Side-chain swaps in a minibinder against an Ilumatobacter TetR family protein

The starting design is a 63-residue, three-helix minibinder that lays its third helix across a helical surface of the target, a putative TetR family transcriptional regulator from Ilumatobacter. All structures and binding changes here come from computation, not from laboratory measurement.

Target sequence: MASSQTSQVADGRSARRERNREAVIDAFIDLIMNGENDPSVDDIADKAGVSYRSVYRYFEDRTDMMAAAADRAMQWIRPLLVEASGPYKANDPLDHRIDAVVDARSEVYMQIAEVLRTALLRSNSEPFVANELYQARELLREQINVRFANELDAFSPRERELRLTSIDQTLQFQSLEYVMHDRGHTREELERYLRGQIRLALITPEADLDPR

Starting design: MITKEDIKAFEENGGEFSRPFKRRIFKEFSDDDDDDDKSPFSLYKSQVFRLLFIFLYLLFKSN

A model of the two together, with the target as the first chain:
Amino acid sequence: MASSQTSQVADGRSARRERNREAVIDAFIDLIMNGENDPSVDDIADKAGVSYRSVYRYFEDRTDMMAAAADRAMQWIRPLLVEASGPYKANDPLDHRIDAVVDARSEVYMQIAEVLRTALLRSNSEPFVANELYQARELLREQINVRFANELDAFSPRERELRLTSIDQTLQFQSLEYVMHDRGHTREELERYLRGQIRLALITPEADLDPR
Amino acid sequence: MITKEDIKAFEENGGEFSRPFKRRIFKEFSDDDDDDDKSPFSLYKSQVFRLLFIFLYLLFKSN
């Protein structure tokens, strides 16, 4: 029993050391995602629940910790890529295509809202971030243009553009933030709202909106 | 795998990612049978990578 206890104690310390190392990496990532521009080692250690000295037991320097955090972040996007490969069938009924867009956009929002909020704040002073957000918004708009082309093409060219903008605007992260964060709606209420807004934009006859 | 040399290169490049670095990151997640560049999956995948690069930028700038 003494030999087994000694081996088990050594295995426990090794496992605890690895958990603590991973906790430091996760704490660093969380601070960056929540907008800390330059988190100190003390801040990271406090968030991770480890001592300041323990951080330097796991990492040679801050750059070593940054490299580990970057590698960890690359692992975190893999589930988002799986969500991106969810089924899409151009010939599905409209309501199924709407559900697919709403489900994907709400899931991405739930996973990455913190980094997007930070990115929006930093975009005013960081041209790289502003450009990446601009390019992302253009790709999201083109996704809508492609997914609902059949419905959109039923409108006159000017009305088509307004309907596309209406759907695109409804799905903007700032709109999702307003609905969930500022108004306090649940995810289920957000999804209900989004489905309704998209459907109305695609099926309301153009003549119904004429001022005459 | 991200290394300390990658972070140093970012700093020496004026706080910008090099094209070889970006290509290396894309290849870590590449599927060689991605044969529809304009599919809904391709557009969404590109957005996920842009979010990753925003996070890496914020992380590397924190140094």

On the binder's third helix, Val48, Leu51, Leu52, Phe55, Leu56 and Leu59 meet nonpolar target residues, among them Ala70, Ala73, Ile77 and Ile112. From the second helix, Phe29 rests against target Met74, Ile77, Arg78 and Leu81. Salt bridges join binder Lys4 to target Glu60 and Asp61, and binder Arg50 to target Glu132. Each mutant is made from, and compared with, the best design so far, which is initially this one.

F17Q+I25T+R50L+L51I is strongly disfavored by the calculation. Binder Phe17 and Ile25, which touched target Phe128 and Met74, become polar, and Leu50 cannot keep the salt bridge to target Glu132. The mutant has no reliable placement on the target, so these causes are inferred from the old contacts.

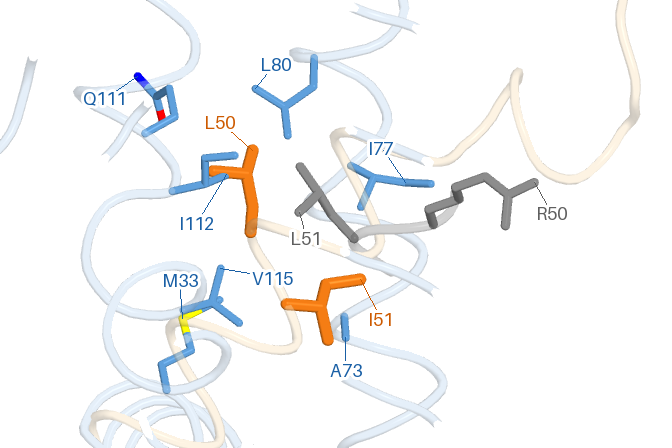
R50L+L51I overlaid on the starting pose near target Ile77, Ile112 and Val115, with old side chains gray, new ones orange and target residues blue. Each close-up shows one of several predicted models, with close polar atoms joined by dashes; the discussion ignores those that don't recur across predictions.

I7Y+F29S+L43K+I54P is predicted to destabilize the complex greatly, and no clear binding mode emerges. Serine is too small to cover the target patch under binder Phe29. Proline probably distorts the third helix where Ile54 met target Glu132 and Leu133.

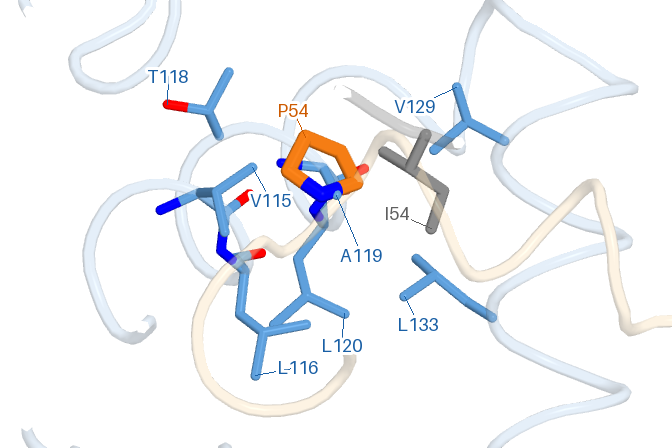
I54P overlaid on the starting pose, with target Ala119, Val129 and Leu133.

The calculation strongly disfavors I2T+L56A. Binder Ile2 and Leu56 both lay against target Ala70, so shrinking them together may leave it uncovered. The new contacts are too uncertain to check this.

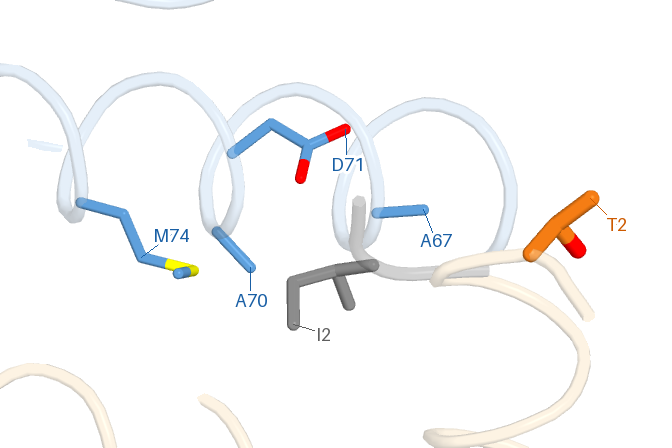
I2T overlaid on the starting pose, with target Ala70, Asp71 and Met74.

Q47K+L51M+L56Q+L59V is heavily disfavored by the calculation and cannot be placed reliably. A polar amide replaces the binder leucine on target Ala70, and valine may not reach target Phe28 and Ala69 as binder Leu59 did.

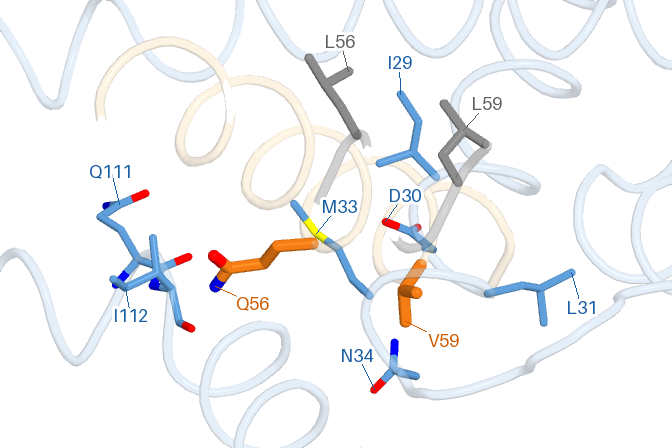
L56Q+L59V overlaid on the starting pose, with target Ile29, Leu31 and Met33.

K4I+S62A is predicted to destabilize the complex severely, leaving its geometry unresolved. Isoleucine cannot form the salt bridges of binder Lys4, and alanine lacks the hydroxyl through which binder Ser62 hydrogen-bonded to target Arg62. Either loss could contribute.

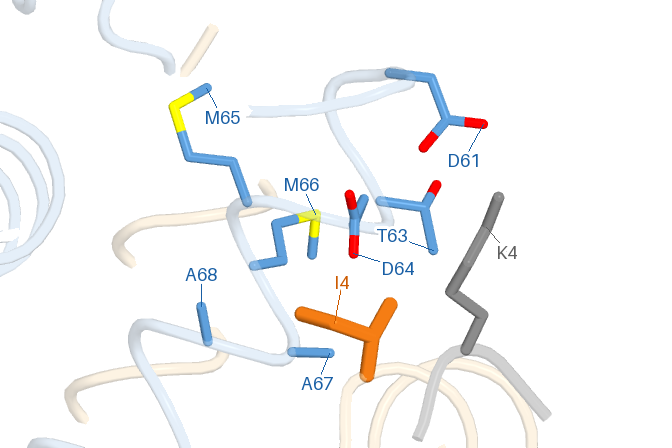
K4I overlaid on the starting pose, with target Asp61, Thr63 and Asp64.

K4N+F49A+F60I+N63E is strongly disfavored by the calculation. Besides removing the charge of binder Lys4, it deletes the Phe49 ring from target Leu81 and puts an acid where Asn63 met target Met66. Without a dependable structure, the cause remains open.

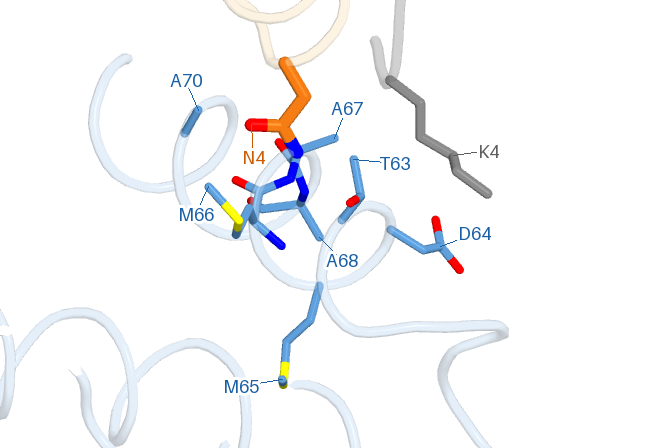
K4N overlaid on the starting pose, with target Thr63, Asp64 and Ala67.

K4E+P40L+Q47F+L51Y leaves predicted stability about the same and is not carried forward. Binder Glu4 loses the salt bridges and sits near the like charges of target Asp61 and Asp64, though it hydrogen-bonds to the latter's backbone. Binder Phe47 adds contact with target Leu139, Tyr51 adds target Val108 and Ala136, and Leu40 makes no lasting contact. Extra packing may offset the repulsion, or the salt bridges may matter little. In either case, Lys4 is replaceable in this combination.

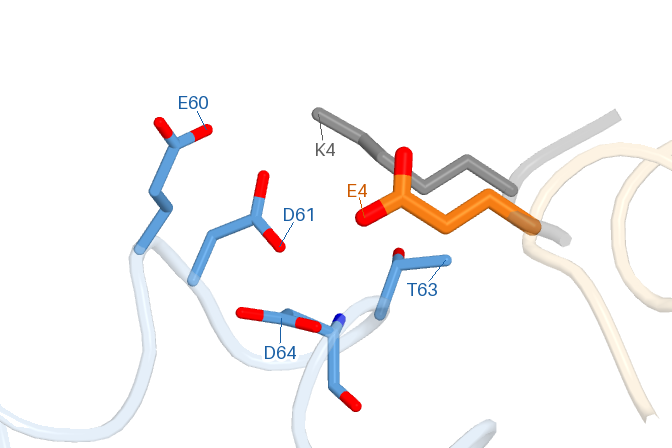
K4E with target Glu60, Asp61, Thr63 and Asp64.

A large destabilization is predicted for L52I+L56H, whose placement is uncertain. Binder Leu52 fitted against target Ala73 and Ile77, where isoleucine, which branches nearer the backbone, may fit less well. Histidine brings a polar ring to the nonpolar contact with target Ala70.

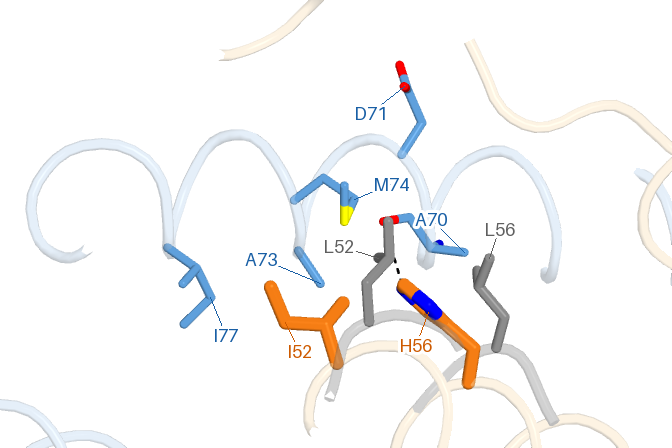
L52I+L56H with target Ala70, Ala73 and Ile77.

K4L+F55M+L56F+F60V is strongly disfavored by the calculation and yields no trustworthy arrangement. Binder Phe55 filled a pocket that includes target Ile29, Met33 and Val115, and methionine changes that fit. Every mutant replacing binder Leu56 has fared badly, even with another hydrophobic residue, which suggests that shape matters there, although the position never changes alone.

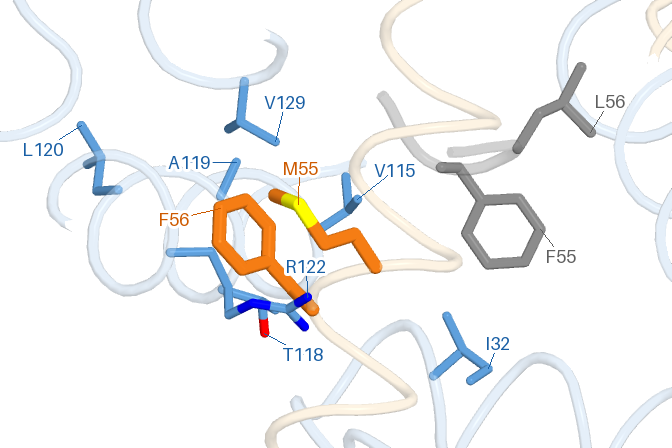
F55M+L56F overlaid on the starting pose, with target Ile32, Val115 and Ala119.

Y44R+F53Y+F55Y+L59D is predicted to destabilize the complex greatly. Charged residues replace binder Tyr44, which met target Ala84 and Val108, and Leu59, which met target Phe28, Ala69 and Ala70. The cost of burying charge is a likely reason, though the new contacts are undefined.

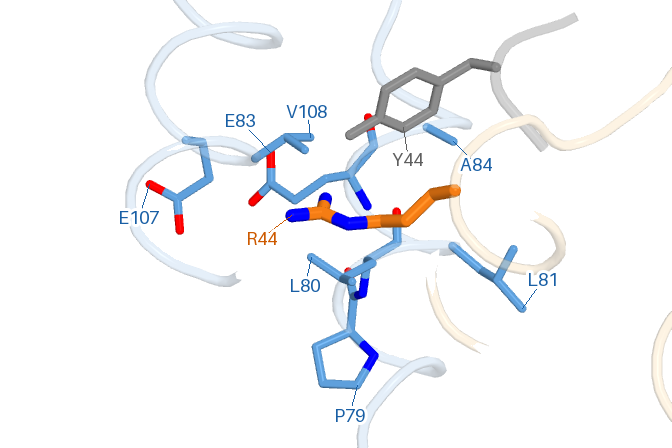
Y44R overlaid on the starting pose, with target Leu80, Ala84 and Val108.

The calculation heavily disfavors M1K+I7Y+L52W+N63L and settles on no definite complex. Large rings replace binder Ile7, on target Thr63, Met66 and Ala67, and Leu52, on target Ala73 and Ile77. They may crowd surfaces that were already close together.

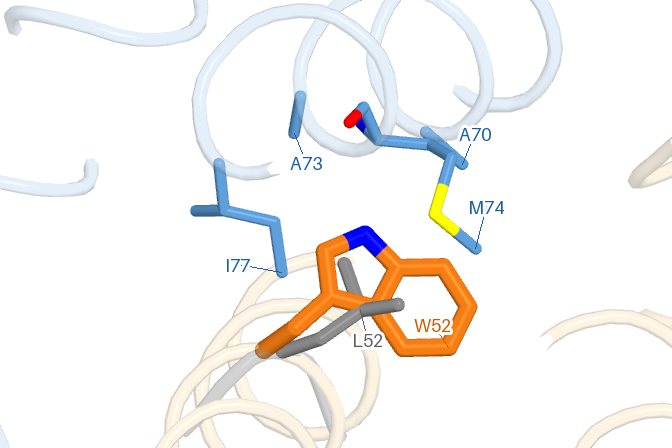
L52W with target Ala70, Ala73, Met74 and Ile77.

K4V+F29T+R50A+L52I is predicted to be strongly destabilizing. It removes both of the binder's salt-bridging side chains and the Phe29 ring, and repeats the swap at Leu52. No reliable structure shows which loss dominates, and the starting design remains the best design so far.

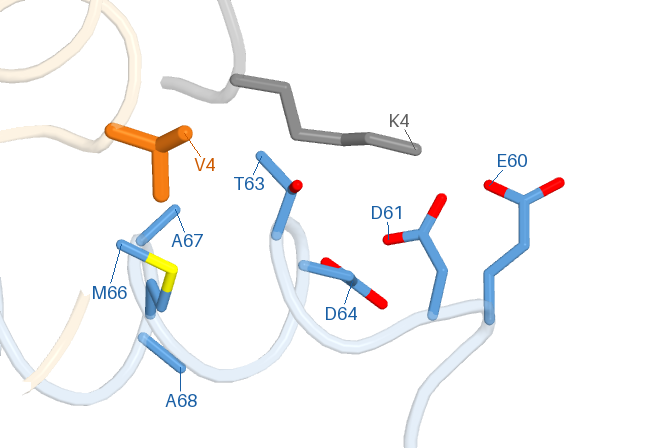
K4V overlaid on the starting pose, with target Glu60, Asp61 and Asp64.

Y44W+Q47A is predicted to stabilize the complex and becomes the best design so far. Binder Trp44 gives up target Ala84 but keeps Val108, reaches Ala104, Arg105 and Leu140, and hydrogen-bonds to the backbone of target Leu80. Binder Ala47 touches target Ala136, Leu139 and Leu140, whereas glutamine touched only Leu140. Nearby, binder Pro40 gains a backbone hydrogen bond to target Gln143, and Phe41 meets target Leu81. A larger ring with a small residue one turn away may seat this end of the helix more closely, but the two swaps are not tested separately.

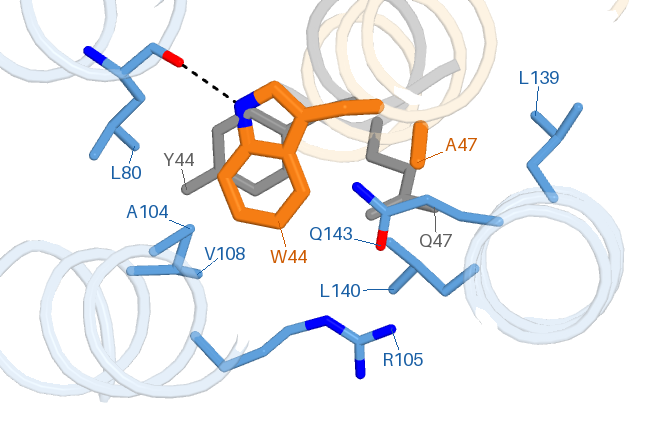
Y44W+Q47A with target Leu80, Ala104, Arg105, Val108 and Leu140.

K22R+R50H+F53M+F55I is favored by the calculation, and all four swaps join the best design so far. Binder Arg22 forms a salt bridge with target Glu132, where Lys22 had no persistent partner. Binder His50 hydrogen-bonds to the same glutamate in place of the Arg50 salt bridge, so two helices now engage it. Binder Ile55 keeps target Met33, Trp76 and Val115 but loses Ile29 and Ala73, while Met53 only grazes the target. Target Arg78 also gains a salt bridge with binder Asp31 and a hydrogen bond with the Phe29 backbone. The added polar contacts plausibly explain the gain, though no single swap can be credited.

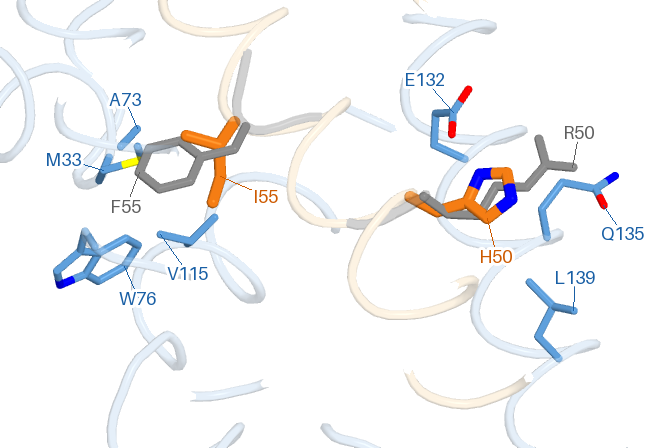
R50H+F55I with target Met33, Trp76, Val115 and Glu132.

With K4R+K38M+F41L+I54V, predicted stability is essentially unchanged, and the swaps are not kept. Binder Arg4 preserves the salt bridges to target Glu60 and Asp61, and Met38 stays peripheral. Binder Leu41 only brushes target Leu81 and Val54 loses target Leu133, while Trp44 picks up target Gln143. These modest changes appear tolerable together.

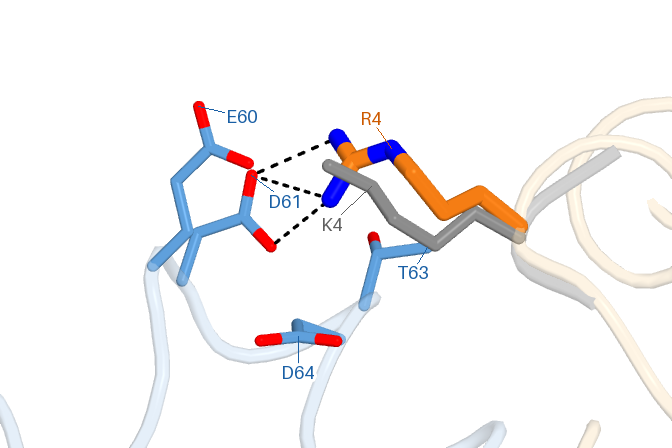
K4R with target Glu60, Asp61, Thr63 and Asp64.

E28D+F29P+P40I+V48P is predicted to destabilize the complex severely. Binder positions 28, 29 and 40 all disengage, losing their backbone hydrogen bonds to target Arg78 and Gln143, and the salt bridge from binder Asp31 disappears. Binder Pro48 still meets target Leu80 and Leu81 but no longer Ile77. Proline lacks the backbone NH that a helix relies on, so the two new prolines probably disturb both the second and third helices.

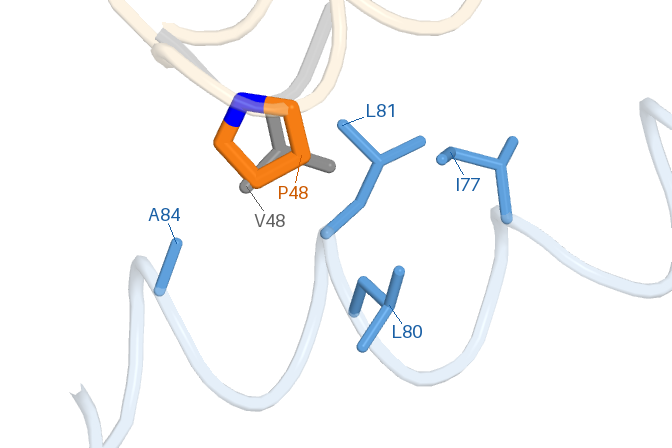
V48P with target Ile77, Leu80, Leu81 and Ala84.

I2M+L43E+K45R+L51A is strongly disfavored by the calculation. Binder Met2 and Arg45 retain the old contacts, which points toward the other two swaps. Binder Glu43 leaves target Glu142 and Gln143 for Leu139, perhaps through charge repulsion, and the Pro40 hydrogen bond and the Phe41 contact with target Leu81 are lost. Binder Ala51 may leave a gap, but Leu51 made only light contact in the best design so far, so the contacts say little about its share.

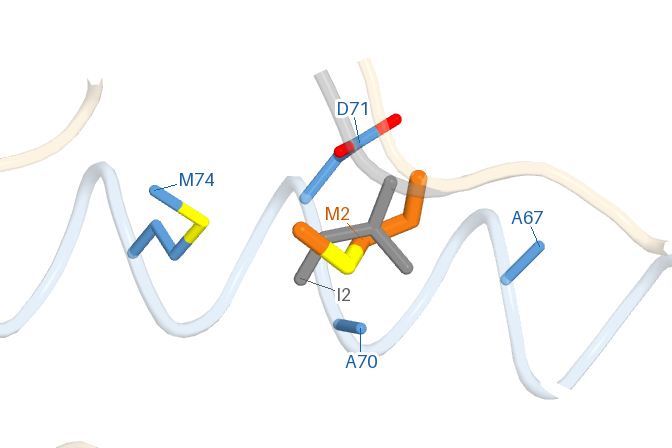
I2M with target Ala67, Ala70, Asp71 and Met74.

The best design overall carries K22R+Y44W+Q47A+R50H+F53M+F55I. The calculation favors it by a wide margin over the start and predicts its interface with confidence.

Final design: MITKEDIKAFEENGGEFSRPFRRRIFKEFSDDDDDDDKSPFSLWKSAVFHLLMIILYLLFKSN

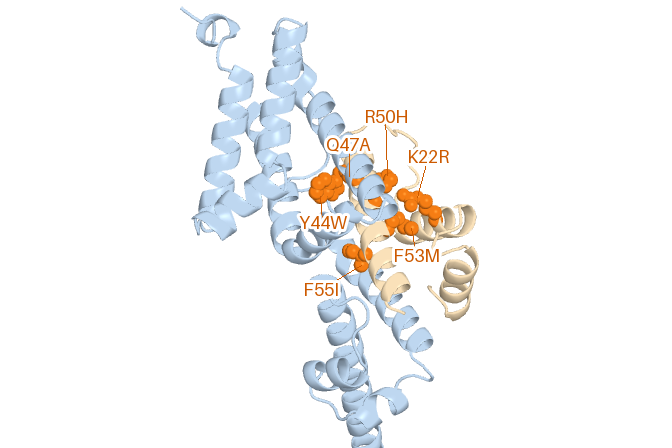
The whole final complex, with the target pale blue, the binder pale orange and side chains that differ from the start as orange spheres.

Against this target, the predictions favor an unbroken third helix with a mostly nonpolar face, although each positional preference is inferred from grouped swaps. At one end they favor tryptophan at binder position 44, between target Leu80, Val108 and Leu140, together with a small alanine at 47. Further along, the favored designs keep Val48 and leucines at 51, 52, 56 and 59, accept phenylalanine or isoleucine at 55, and retain Phe29 over target Ile77 and Leu81.

Around this core, the predictions favor partners for the target's charges: binder Arg22 and His50 for target Glu132, and binder Asp31 and the nearby backbone for target Arg78. Lysine or arginine at binder position 4 complements target Glu60 and Asp61 but does not appear essential. The features to avoid, as computed, are new prolines within the contacting helices, charge at binder positions 43, 44 or 59, loss of the Phe29 ring, and changes to the size or shape of Leu52 and Leu56.